# Side-chain substitutions in a minibinder against a Bacteroidales tetratricopeptide repeat protein

The target is a tetratricopeptide repeat protein from Bacteroidales, possibly a single domain of it.

Target sequence: MEARYNNIRTLISEEKLEQAIKEIDEIIAQDANQDIAYYLKGNVFRKQQDWQNAINNYSLAIEINPSSPAKDARDMCIEILNFYNTDMYNH

The starting design, a 66-residue helical minibinder: MSVEEERRLVAGLEGREAVSAAFEYLMEVLDDGLDSPDGKERFEEAKALFRSVAARVRAAWRARRR

Modelled complex:
């Protein structure tokens, strides 16, 4: 399992995000209770700037493991989303 | 890359580019620092940098709108 997660991290770093999601979804299908899988899925959606799906997956990771790094990742996603939604763009 | 190197790099960027660069660095520090004793400290430093950059960009943006 650890080697499989390291492979997924490599896929994400190489911007092979569709392949990463496929591998993550296979892991979740076999065991829906692995917090790291949801954390990594959140990382993929974050890189795609799909903020709602990123936050949703980080939240699932936190529910499974309150000590997950997804807590910090979600907090920062909310923070940058608030920054983008403020007066940054002359609306 | 150290927080100080990132600070110098983002000081040369403006607007959204500066905020996005600091944010991506912060996310890399978080992911690299998993289970590392000093990763928590590096994350807090990167977070302070991101917030500092966001504040600078917000202030510059407000100044242009006057």
């Amino acid at each position: 399992m650890e080697a499989r997660y390291n492979n997924i991290r490599t896929l994400i770093s190489e911007e092979k995000l569709e392949q990463a999601i496929k591998e993550i979804d296979e892991i979740i299908a076999q065991d829906a209770n692995q917090d790291i899988a949801y954390y990594l899925k959140g990382n993929v959606f974050r890189k795609q700037q799909d903020w709602q799906n990123a936050i949703n997956n980080y939240s699932l990771a936190i529910e499974i493991n309150p000590s997950s790094p997804a807590k910090d990742a979600r907090d920062m996603c909310i923070e940058i989303l608030n920054f983008y939604n403020t007066d940054m763009y002359n609306h | 890359m150290s927080v100080e190197e990132e600070r110098r790099l983002v000081a040369g960027l403006e607007g959204r580019e500066a905020v996005s660069a600091a944010f991506e660095y912060l996310m890399e520090v978080l992911d690299d620092g998993l289970d590392s004793p000093d990763g928590k400290e590096r994350f807090e430093e990167a977070k302070a940098l991101f917030r500092s950059v966001a504040a600078r960009v917000r202030a510059a943006w407000r100044a242009r709108r006057r």

The binder rests on the target through its second and third helices. Its F23 lies among target R46, W51, M76, C77 and I80, with L26 and F50 also against M76. Binder E24 and R51 form salt bridges with target R46 and E79, respectively.

All structures and binding effects here are model predictions, not experimental findings. Each variant is made from the running best and compared with it.

## R51H and W61Y

With R51H and W61Y in place, the target is predicted to be engaged about as well as by the starting design, which remains the running best. In helix 3, histidine trades the salt bridge to target E79 for a hydrogen bond. Tyrosine keeps tryptophan's contact with target M88 and bonds to its backbone.

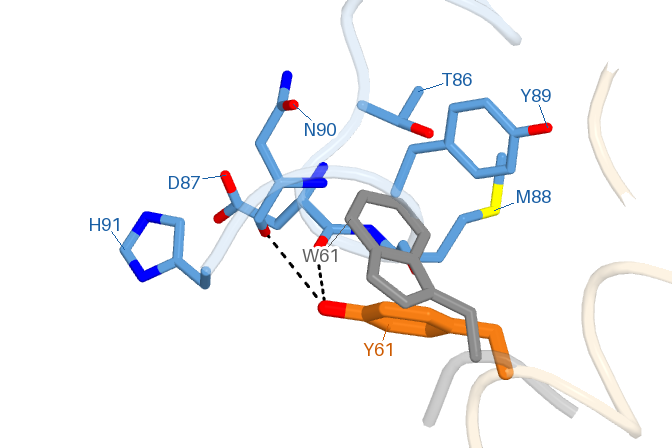
W61Y near target D87 and M88, with the old side chain gray, the new one orange and target residues blue. Only one of the repeated predictions is pictured each time, with dashes for its possible hydrogen bonds; the text counts only contacts that most of the models share.

## S20N and F23Y

The S20N/F23Y variant seems, in the model, to bind less strongly than the running best. N20 preserves the hydrogen bond to target Y84, but Y23 keeps only W51 and I80 of phenylalanine's partners. The pose shifts and binder E24 loses its salt bridge. The added hydroxyl may fit poorly in this largely nonpolar pocket.

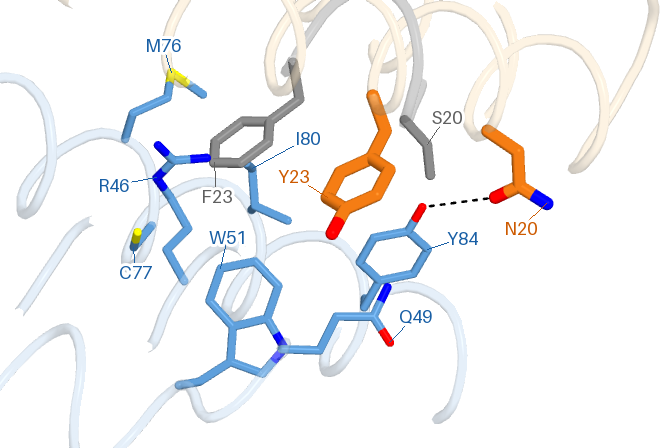
F23Y and S20N with target R46, W51, M76, I80 and Y84.

## L34Q and W61N

In our computational screen, L34Q with W61N is predicted to strengthen binding, and this variant becomes the running best. Loop residue Q34 touches target P69, as leucine did. N61 gives up packing against target M88 for a hydrogen bond to the D87 backbone, while binder L30 gains contact with P69. Polar side chains may suit these interface edges, though neither substitution is tested alone.

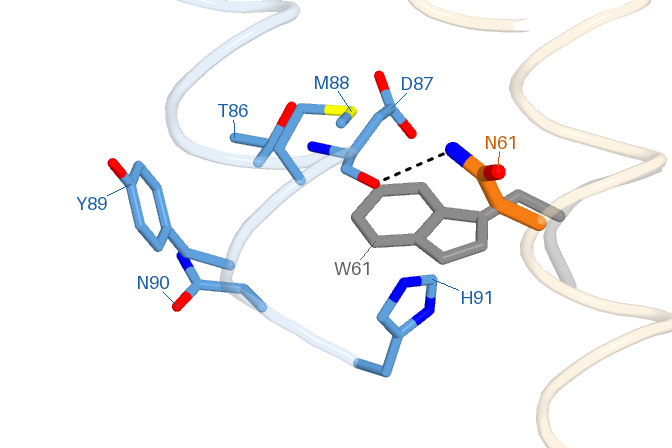
W61N beside target D87 and M88.

## Q34F and R51N

The Q34F/R51N variant's predicted affinity decreases. F34 reaches target I36 as well as P69, but the short, neutral N51 loses the salt bridge to E79 and finds no stable partner. That loss may outweigh the added packing.

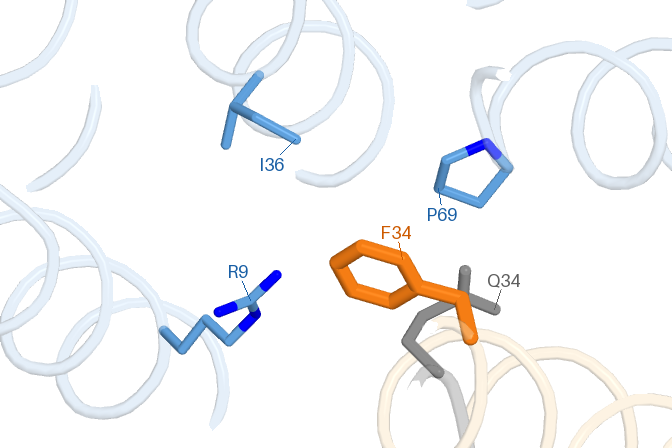
Q34F with target R9, I36 and P69.

## R16I and R51E

The modelled R16I/R51E complex is held less tightly than that of the running best. In helix 2, I16 retains target Y84 and adds M88. E51, however, places a negative charge beside target E79, probably turning attraction into repulsion.

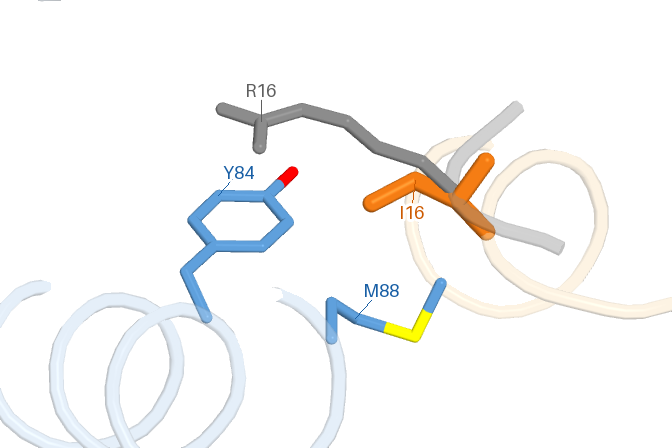
R16I with target Y84 and M88.

## E24D, M27R, K47I and A54D

For the E24D/M27R/K47I/A54D variant, computed affinity declines sharply. It has no reliable pose, so its contacts are unknown. Previously, E24 paired with target R46, M27 lay against R46, A73 and M76, K47 against M76, and A54 against F83. Arginine near R46 and aspartate against an aromatic ring are plausible liabilities.

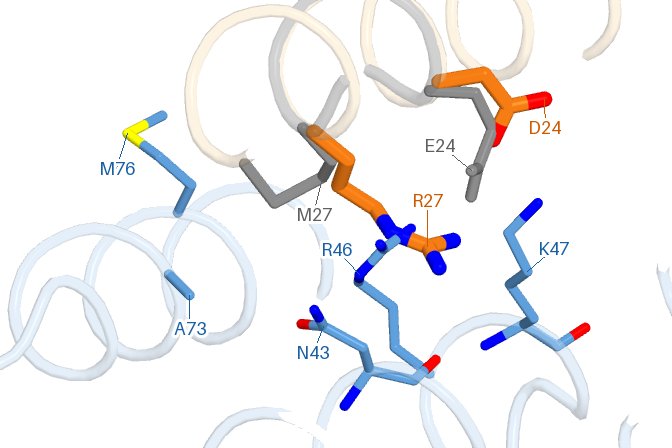
M27R and E24D, overlaid on the earlier design's pose, near target R46, A73 and M76.

## F23G, L26H, R51Y and A54V

With F23G, L26H, R51Y and A54V in place, the target is predicted to be engaged far worse than by the running best. Glycine vacates the F23 pocket, merely grazing target M76, which is probably costly. H26 still meets M76, Y51 touches target E79 without a salt bridge, and V54 only brushes E79 and F83.

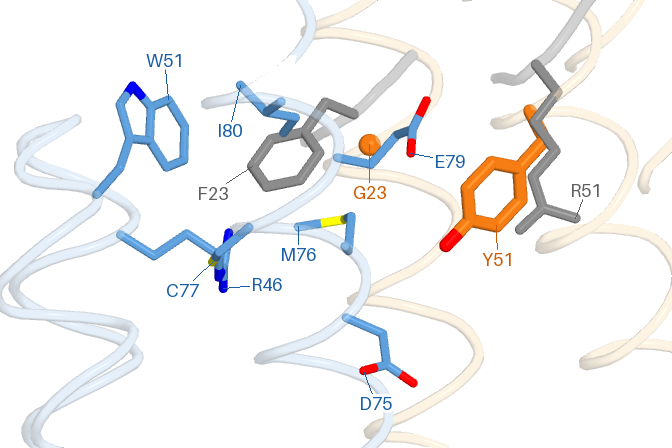
F23G and R51Y with target W51, M76, E79 and I80.

## L26Y and K47I

The L26Y/K47I variant appears in the model to bind much less strongly than the running best. Both positions flank target M76: Y26 maintains contact, whereas I47 scarcely reaches it. A bulky ring and a shorter, branched chain may fit around the methionine less well than leucine and lysine.

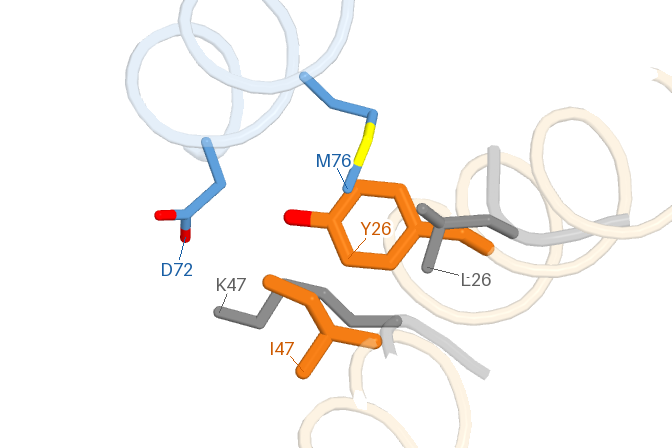
L26Y and K47I with target D72 and M76.

## R16N and L26F

Our screen predicts that R16N with L26F greatly weakens binding. N16 loses arginine's contact with target Y84, while F26 stays against M76. Binder D31 also loses a salt bridge to target R9. Histidine, tyrosine and phenylalanine at position 26 all accompany large losses, suggesting that rings fit poorly, although each comes with other substitutions.

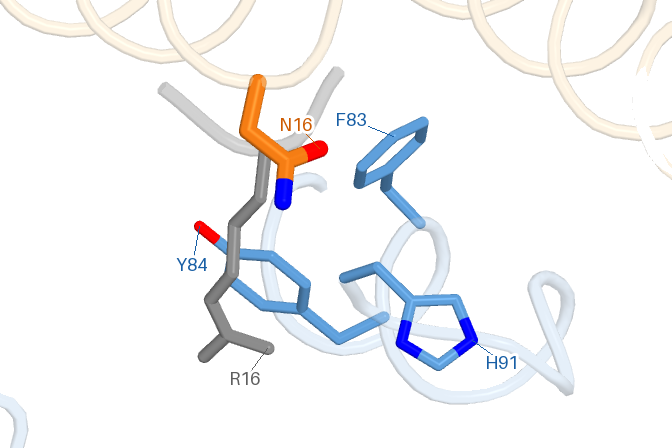
R16N with target F83, Y84 and H91.

## L30V and R51K

The L30V/R51K variant's predicted affinity falls steeply. In helix 2, the shorter V30 keeps target P69 and D72 but loses A73, and binder F50 loses contact with M76 and E79. K51 preserves the E79 salt bridge, so that pairing alone seems insufficient when nearby packing loosens.

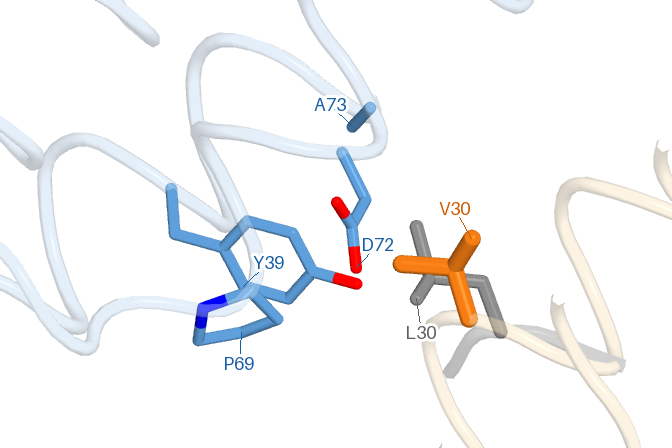
L30V with target Y39, P69, D72 and A73.

## L30K and R65T

The L30K/R65T complex is computed to be much looser than that of the running best. K30 forms a salt bridge with target D72 but abandons P69 and A73, and binder D31 switches from target R9 to R46. Near the binder's C-terminus, T65 loses only a marginal contact with target M88. The new charge pair probably cannot replace leucine's nonpolar fit.

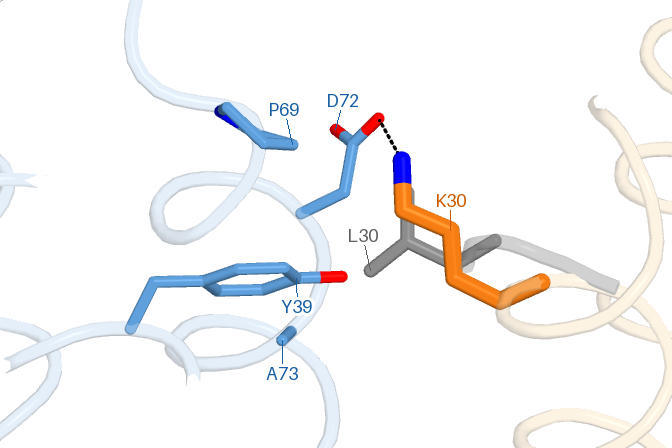
L30K with target Y39, P69, D72 and A73.

## F50V and A54G

For the F50V/A54G variant, predicted affinity drops markedly. F50 spans target M76, E79 and I80, whereas valine reaches only M76, and G54 hardly meets F83. Both substitutions remove nonpolar surface, and glycine may also destabilize helix 3.

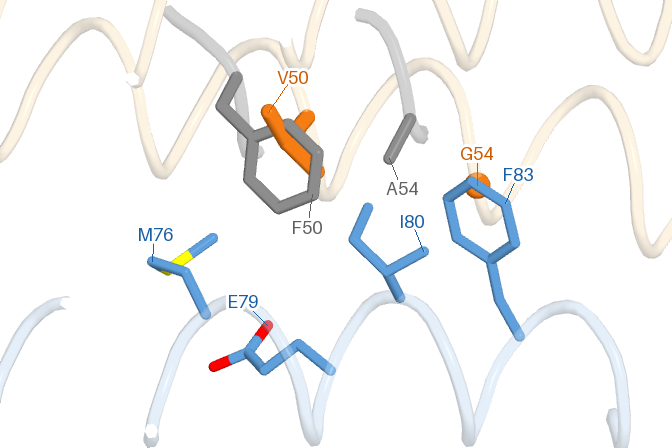
F50V and A54G with target M76, E79, I80 and F83.

## S20D and R58L

With S20D and R58L in place, the target is predicted to be engaged better, making this the running best. D20 keeps the hydrogen bond to target Y84, which a carboxylate may strengthen. In helix 3, L58 gives up a salt bridge to target D87 but lies against F83, T86 and D87. Broader packing may repay the lost charge pair, though either substitution could be responsible.

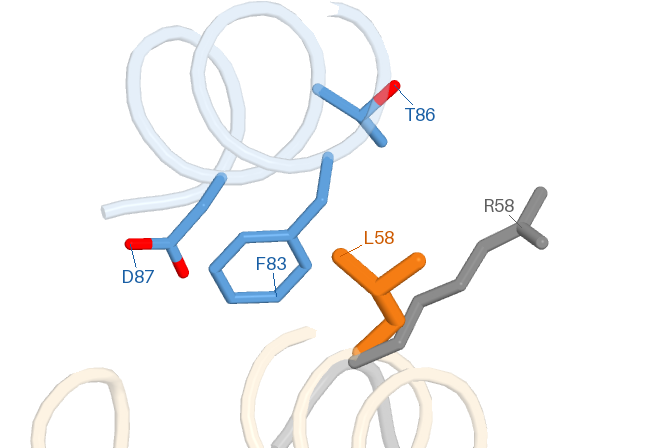
R58L with target F83, T86 and D87.

## E14R and K40R

The E14R/K40R variant seems, by prediction, to bind about as strongly as the running best and is not retained. Neither loop position 14 nor position 40 in helix 3 has a lasting target contact before or after, which may explain why even a charge reversal is tolerated.

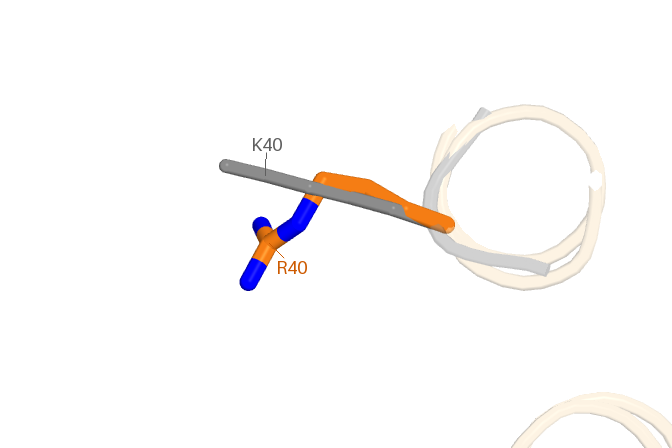
K40R, with no target residue close enough to be drawn.

## S52A and A60E

In our screen, S52A with A60E is predicted to leave binding essentially unchanged, and the running best stands. Both positions lie in helix 3, and neither the old nor the new side chains consistently meet the target.

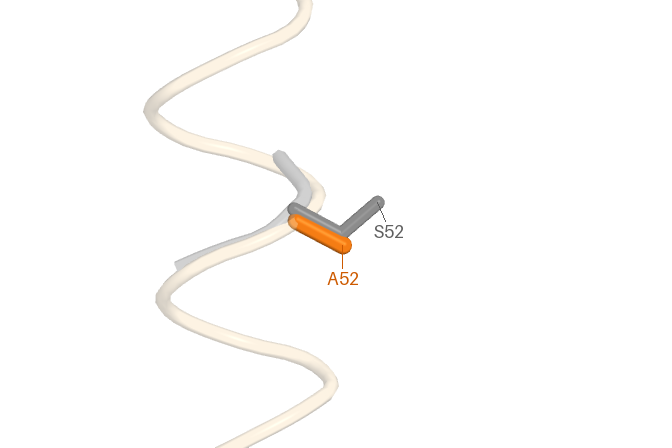
S52A, with no target residue near enough to show.

## N61T and R65Q

The N61T/R65Q variant's computed affinity is roughly maintained, and it is not carried forward. Threonine, like asparagine, hydrogen-bonds to target D87. Q65 loses arginine's bond to the target N90 backbone, suggesting that this peripheral contact is dispensable.

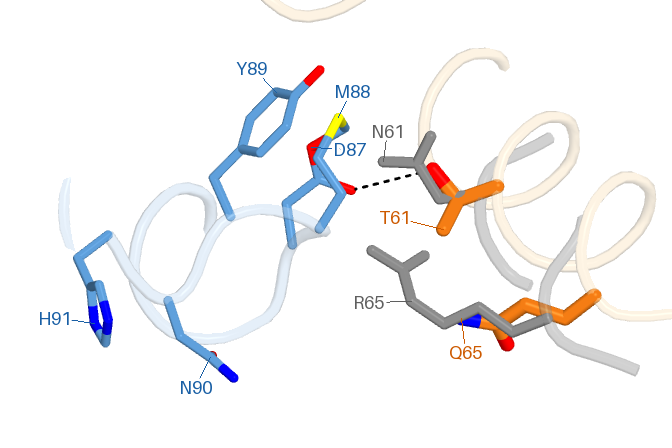
N61T and R65Q near target D87, Y89 and N90.

## V3I, D35G, K47R and A60E

The V3I/D35G/K47R/A60E complex is predicted to be tighter than that of the running best, and all four substitutions are kept. R47 lies against target M76, as lysine did, and binder F43 gains contact with M76. Position 3 in helix 1, loop position 35 and position 60 have no persistent target contact before or after. Fuller enclosure of M76 may help, but the contacts do not establish the cause.

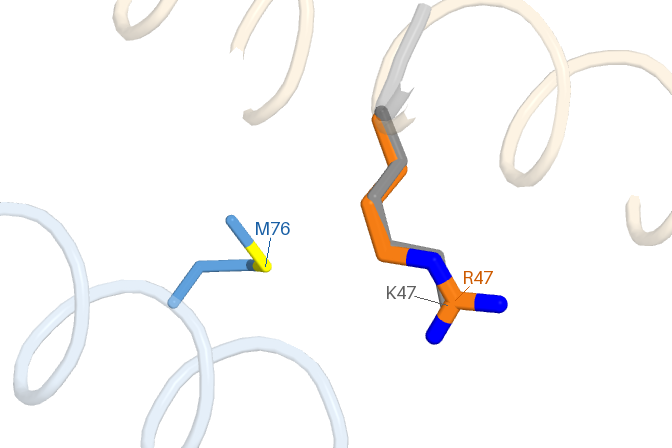
K47R beside target M76.

## What the target wants from a binder

The best design overall carries V3I, S20D, L34Q, D35G, K47R, R58L, A60E and W61N. It has a confidently modelled interface and is predicted to bind far better than the starting design.

Final sequence: MSIEEERRLVAGLEGREAVDAAFEYLMEVLDDGQGSPDGKERFEEARALFRSVAARVLAENRARRR

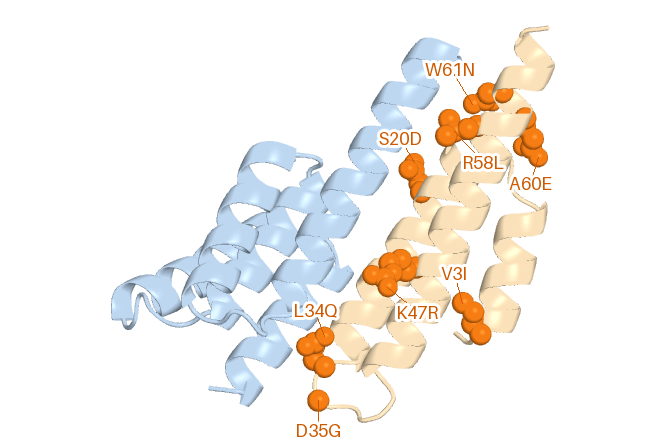
The final complex, with the target pale blue, the binder pale orange and side chains that differ from the start as orange spheres.

The predictions favor a nonpolar core around target M76 and I80: phenylalanine at binder positions 23 and 50, leucine at 26, and a long side chain such as arginine at 47. On either side, they favor L30 against target P69 and A73, and L58 against F83.

Around this core, the favored binder has D20 bonding to target Y84, R16 resting on Y84, R51 pairing with E79, glutamine at 34, and asparagine or threonine at 61 bonding to D87. Binder positions 14, 40, 52 and 65 appear tolerant.

The predictions disfavor shrinking positions 23, 30 or 50, tyrosine at 23, rings at 26, lysine at 30, isoleucine at 47 and an acid facing target E79. Because every variant combines substitutions, these preferences remain inferences.